User: The target is a DUF6745 domain-containing protein from Actinomycetes: MAVVCERPVALHRDEAGRLDHGDGPALAYPDGFALYAWRGMPVPAGFRAELPALTPERIRSEENAELRRVMLEYYGYDRYLADSGARPVHRDETGTLWRIDLAADEPVVMVEVLNSTPEPDGTRRTYWLRVPPTTRTARAGVAWTFGLTAEVYTPLRET

The starting minibinder is: DEIKYWMFKYFYKSMKYLLEILQELLDEAEKKGSDNEEIIEIAFRIVIEFYERIINRYKEYIRQ

The predicted pose of the binder on its target:
């Protein structure tokens, strides 16, 4: 009797070499073992099928921090803030700072910045930038996104 | 302080999930015996993925 060598019946990776497969397990063996993955992150079976139907309630109720981050990355942080009743924390000449708390997890904090340069059609693009949860002012959030230390950012002279 | 609290909480939750995944992979590797090279390599890649996500999160906190 020959020794049985089990090789994967499925092994899928993205271009970066990370486990990834949208149409089934990313790793499977003949004995029924299966591992599902999204861009290198292991996820439960059925998780990817759920992503198009995500709601703010589903995201808020997820207790697994890594899965919730995948959900937020898929859903869009700015979309989540808009749909979930985020509150303005601070507004100044640089933008508006928005926050929504998550149960037993770090708050989502973003600065909304209006582009000062109009687009060719005369409209102004809004940028949503994720900032640290301890950010207290829109100015501090904008400075952080440009890599400035908080003590030196001064966008314009006082008026 | 609040930053240290969120760093610890993120790290703890992330490691908890990683350990659950590693346990599943190690159980399967044990079944394979000497033919476990591919599943061990996959386990290392997953550890690297979690490491990179944690380090990137930590870098965000340091830039304050």
């Amino acid at each position: 009797m020959a020794v049985v060598c089990e090789r994967p019946v499925a092994l899928h990776r993205d271009e970066a070499g990370r486990l990834d497969h949208g149409d089934g397990p990313a790793l499977a063996y003949p004995d029924g073992f299966a591992l599902y993955a999204w861009r290198g992150m292991p996820v439960p079976a059925g998780f990817r099928a759920e992503l198009p139907a995500l709601t703010p309630e589903r995201i808020r109720s997820e207790e697994n921090a890594e899965l919730r981050r995948v959900m937020l990355e898929y859903y869009g942080y700015d979309r989540y803030l808009a749909d979930s009743g985020a509150r303005p924390v601070h507004r100044d000449e640089t933008g508006t700072l928005w926050r929504i708390d998550l149960a037993a997890d770090e708050p989502v904090v973003m600065v909304e910045v209006l582009n000062s340069t109009p687009e060719p059609d005369g409209t102004r693009r809004t940028y949503w930038l994720r900032v640290p949860p301890t950010t207290r002012t829109a100015r501090a959030g904008v400075a952080w996104t440009f890599g400035l230390t908080a003590e030196v950012y001064t966008p314009l002279r006082e008026t | 302080d609040e930053i240290k609290y969120w760093m610890f909480k993120y790290f703890y939750k992330s490691m908890k999930y990683l350990l659950e995944i590693l346990q599943e992979l190690l159980d399967e590797a044990e079944k394979k015996g000497s033919d476990n090279e591919e599943i061990i390599e996959i386990a290392f890649r997953i550890v690297i993925e979690f490491y990179e996500r944690i380090i990137n999160r930590y870098k965000e906190y340091i830039r304050q």

Where does it sit?

Advisor: Its first helix lies along target P107, E66, P42 and F33, and its second runs back past target L27, G40 and E106. All structures and outcomes here are model predictions, not measurements. Each mutant is compared with the reference, the best design so far.

User: What does Y61S/Q64N do?

Advisor: The mutant is less likely to bind, by the model. Binder Y61 hydrogen-bonds to target E106 and rests against P133, whereas serine, probably too short, holds no lasting contact. Binder position 64 only grazes target W144 either way.

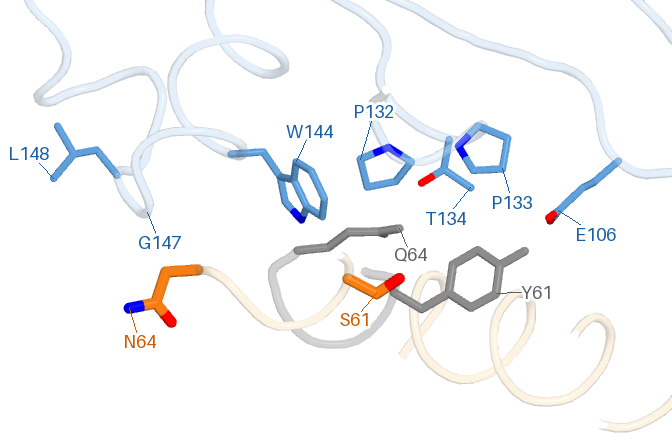
Y61S/Q64N near target E106, P133 and W144, with old side chains gray, new ones orange and target residues blue. Dashes in these pictures mark polar contacts in a single prediction; some don't hold up in repeat predictions, and the text doesn't count them.

User: And Y10Q/Y61F?

Advisor: Predicted binding is less likely. Binder Y10 contacts target R69 and hydrogen-bonds to E66, and glutamine does neither. Binder F61 meets target P132 but lacks the hydroxyl that bonds to E106. Either loss could matter.

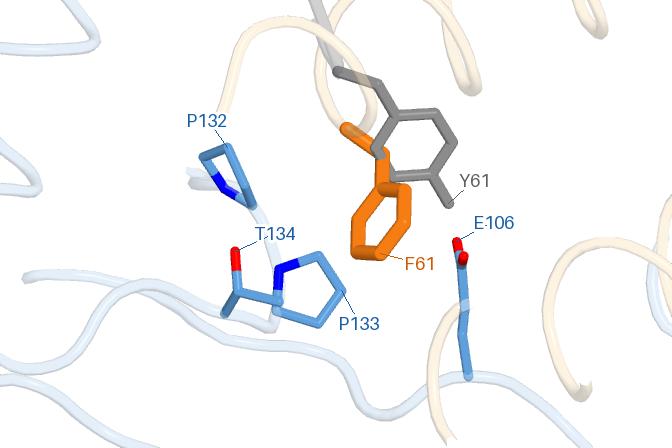
Y61F beside target E106, P132 and P133.

User: What about S14A/K31E?

Advisor: The model makes binding far less likely and cannot place the binder reliably. Alanine removes the hydroxyl linking binder S14 to target E66, while binder E31 would bring a negative charge near target D31.

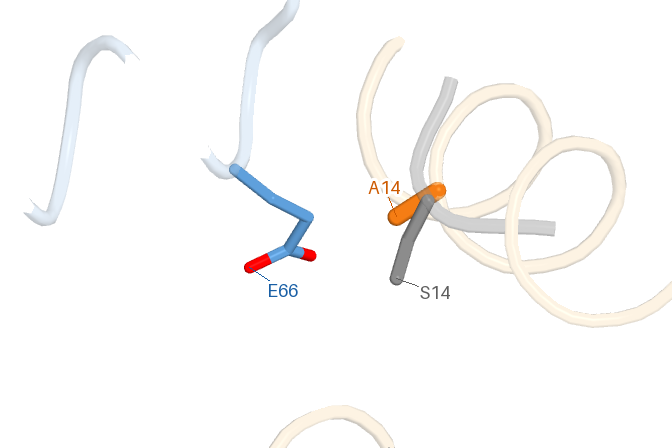
S14A laid onto the reference pose, beside target E66.

User: How does K32F/R57Y fare?

Advisor: It is far less likely to bind, with no dependable pose predicted. In the reference, binder K32 lies against target Y29, and binder R57 forms a salt bridge with target E106 that neutral tyrosine cannot make.

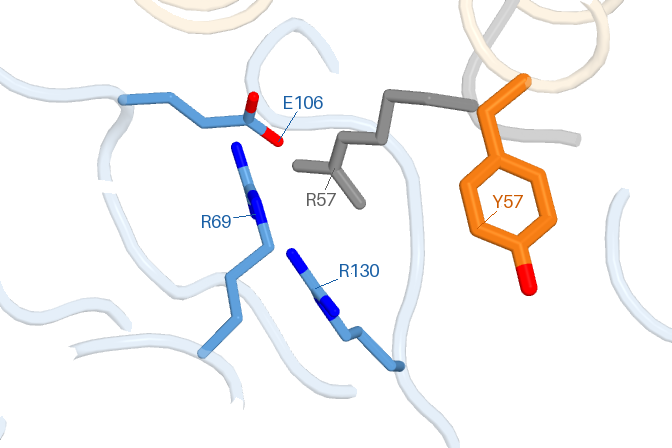
R57Y overlaid on the reference pose, near target R69, E106 and R130.

User: And R57Y in another pairing, W6L/R57Y?

Advisor: Again the model finds binding far less likely and the placement uncertain. Besides binder R57's charge, this removes the broad W6 ring that covers target D105, E106 and P107. The shared swap is a suspect, though neither mutant isolates it.

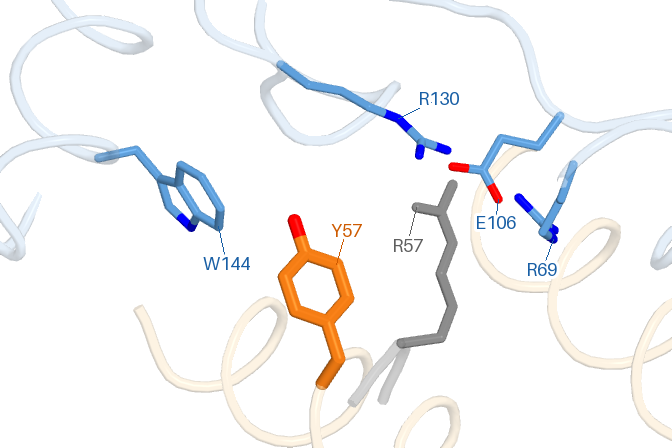
R57Y on the reference pose, with target R69, E106, R130 and W144.

User: What happens with W6K/E24A?

Advisor: Modelled binding becomes less likely. Binder K6 keeps contact with target D105 but loses E106 and P107, suggesting that a flexible chain replaces the ring poorly, even with a charge suited to this acidic loop. Binder position 24 still just brushes target F33.

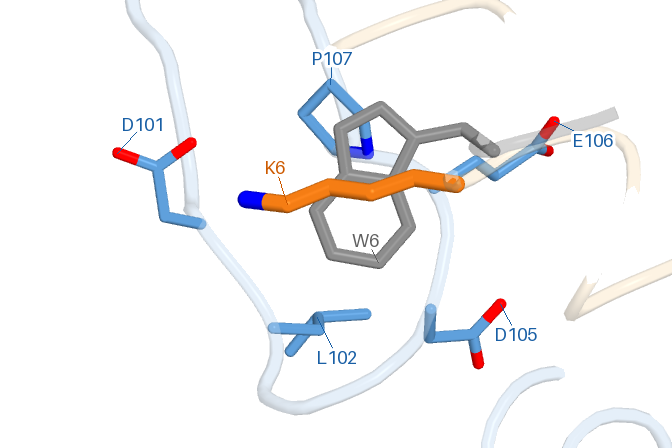
W6K near target D105, E106 and P107, with the old binder laid onto the new pose.

User: What about two tyrosines, E49Y/E60Y?

Advisor: This mutant is far less likely to bind, by the model, and has no trustworthy pose. In the reference, binder E49 sits against target G40, and binder E60 against target W144. The rings may be too bulky, or the lost charges may matter.

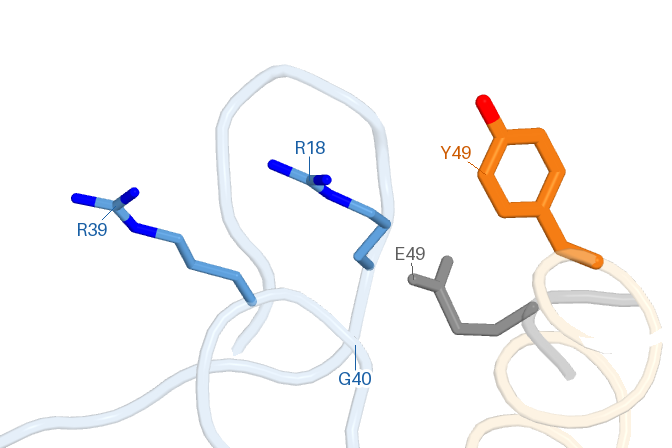
E49Y placed on the reference pose, near target R18, R39 and G40.

User: How about R57K/R63A?

Advisor: Binding is predicted to be far less likely, with the pose unresolved. Lysine keeps binder R57's charge but has less reach and no forked tip to offer target E106. Binder R63 only skims target W144 and its neighbors, yet its loss could contribute too.

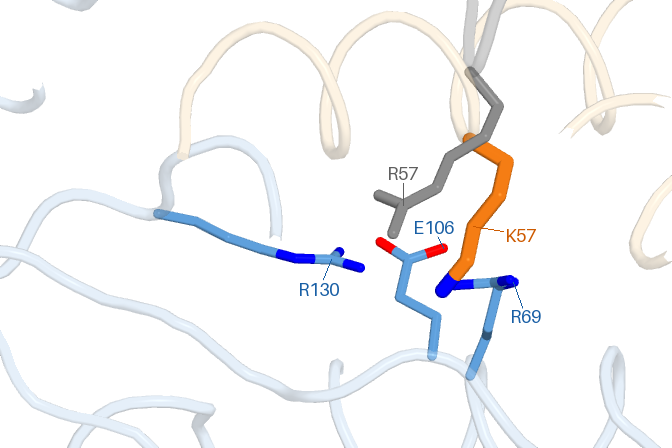
R57K superimposed on the reference pose, among target R69, E106 and R130.

User: And shortening two acids, E24D/E28D?

Advisor: The model rates it far less likely to bind and settles on no pose. Binder E28 leans on target Y29 and F33, while binder E24 hardly reaches the latter. Aspartate is shorter and favors helices less, so both packing and helix stability may suffer.

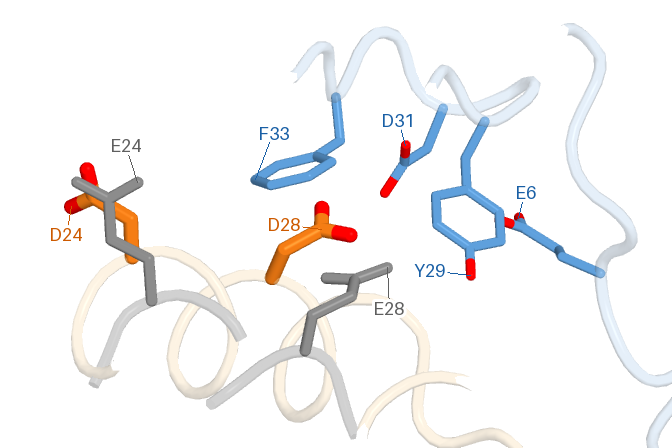
E24D/E28D near target Y29, D31 and F33.

User: What does I46L/E49D give?

Advisor: It is more likely to bind, by the model, and becomes the reference. Binder L46 keeps isoleucine's hydrophobic contacts with target L19 and P42. Binder D49 retains target G40 and adds R18, whose positive charge plausibly suits an acid, although no salt bridge appears. Elsewhere, binder I21 gains target L35, and binder Y10 loses its hydrogen bond to target E66. Neither swap can take sole credit.

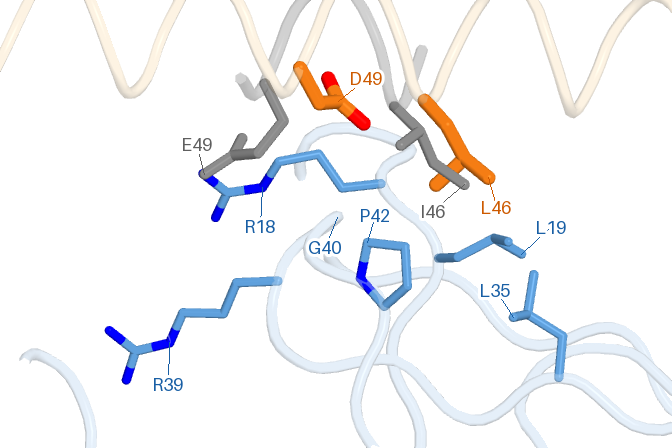
I46L/E49D among target R18, L19, G40 and P42.

User: From there, R53H/R57Q?

Advisor: Computed binding is far less likely, and the binder shifts. Binder R53 and R57 form salt bridges with target E66 and E106, respectively, and both disappear. Binder H53 instead hydrogen-bonds to target R69, which binder Q57 only grazes. These target acids seem to need positive partners.

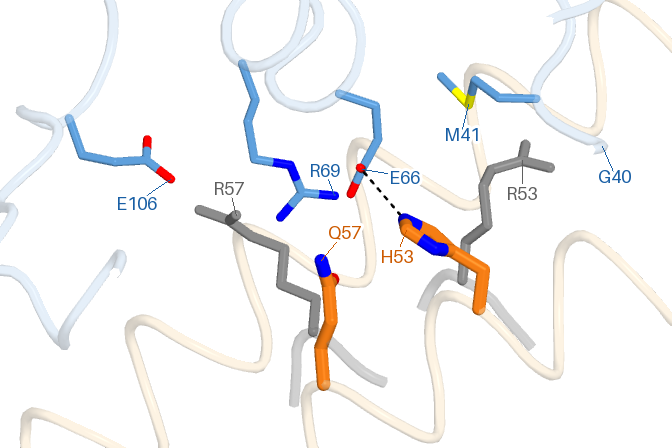
R53H/R57Q near target E66, R69 and E106.

User: What about E24F/R63V?

Advisor: The mutant comes out far less likely to bind, with no reliable placement in the model. Binder R63 now rests on target W144, which valine may not reach. Binder E24 is marginal to target F33, so phenylalanine might remain largely exposed.

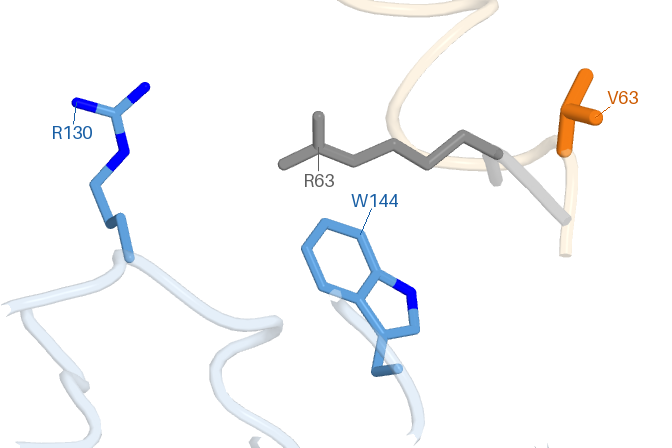
R63V laid onto the reference pose, near target R130 and W144.

User: And K32R/I42V?

Advisor: The model finds this one more likely to bind, so both swaps join the reference. Binder R32 keeps lysine's salt bridge to target E6 and contact with Y29, and adds a bridge to target D31, plausibly because arginine's broad tip spans both acids. The smaller binder V42 still touches target L19 and L27. The new bridge is an appealing explanation, but the swaps are not separated.

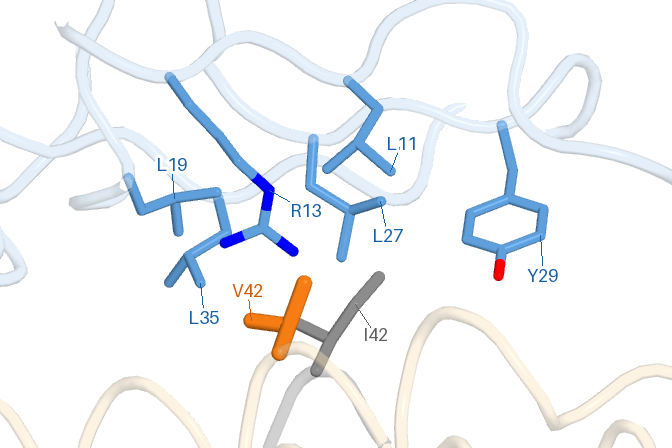
I42V among target L19, L27 and Y29.

User: How does E2D/I39Q do?

Advisor: It is predicted to be far less likely to bind. Binder D2 nearly loses target T134, while binder Q39 stays against target Y29 and even adds a hydrogen bond to it. Elsewhere, binder S14 loses its hydrogen bonds to target E66 and R69, which may outweigh that local gain.

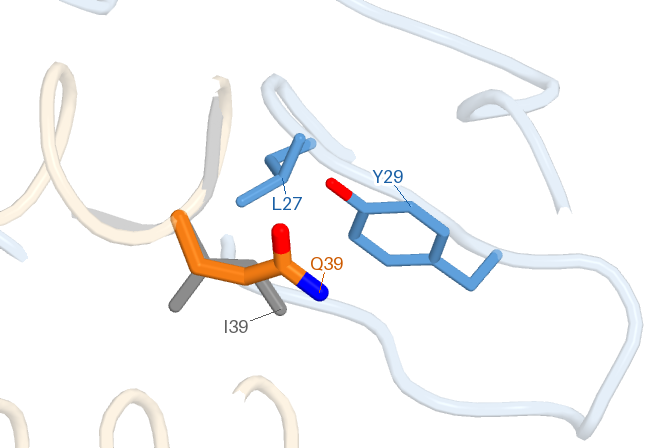
I39Q beside target L27 and Y29.

User: What of L46Y/R63F?

Advisor: By the model, binding is less likely. Binder Y46 touches target L19 and G40 as well as P42, but binder F63 gives up target W144. Binder K13 and S14 also lose hydrogen bonds to target A104 and E66, respectively, so the extra bulk may disturb the fit.

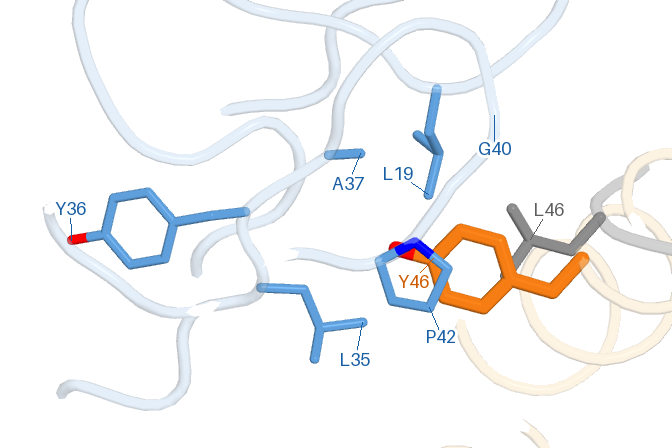
L46Y near target L19, G40 and P42.

User: And S14A/R32V?

Advisor: Binding is far less likely in the model, and the pose changes. Neither new residue keeps a stable contact. Binder position 14 loses hydrogen bonds to target E66 and R69, and position 32 loses target E6, D31 and Y29. Both mutants containing S14A fare badly, which points to the hydroxyl without isolating it.

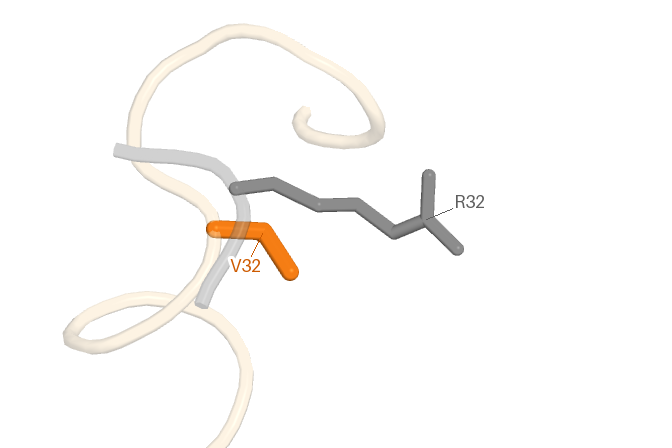
R32V with the old binder laid onto the new pose, and no target residue close enough to draw.

User: What does W6Y/R45I do?

Advisor: The prediction makes it less likely to bind. Binder Y6 keeps target E106 and P107, trading D105 for P133 and T134. Binder I45 removes a positive charge near target R13 but forfeits arginine's hydrogen bonds to the target backbone at A16 and G17. Those bonds may be worth more than the relieved repulsion.

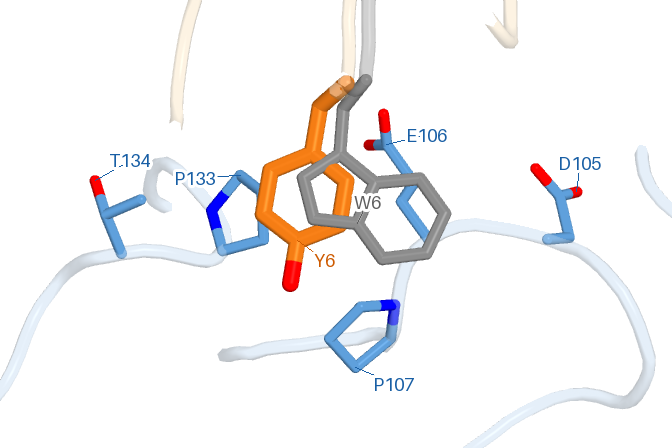
W6Y near target E106, P107, P133 and T134.

User: Which design is best overall?

Advisor: The one carrying K32R/I42V/I46L/E49D, which has a confidently predicted interface and is far more likely to bind than the start, by the model: DEIKYWMFKYFYKSMKYLLEILQELLDEAEKRGSDNEEIIEVAFRLVIDFYERIINRYKEYIRQ

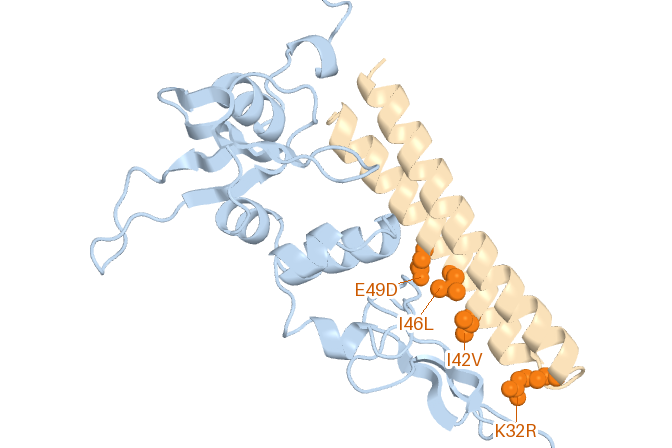
The final complex, with the target pale blue, the binder pale orange and side chains that differ from the start as orange spheres.

User: So what does this target want from a binder?

Advisor: The predictions favor arginines at binder position 32 for target E6 and D31, at 57 for target E106, and at 45 and 53 for the target's backbone. They favor binder S14's small hydroxyl beside target E66, with binder W6 and Y61 providing rings around target E106. Between the ends, they prefer modest hydrophobic side chains, binder V42 and L46, against target L19, L27 and P42, and the short acid of binder D49 near target R18.

Since the swaps come in pairs, each preference is an inference. The predictions argue against replacing binder S14 or R57, shrinking W6, stripping Y61 of its ring or hydroxyl, shortening E24 and E28 together, or putting bulky rings at binder positions 46 and 49.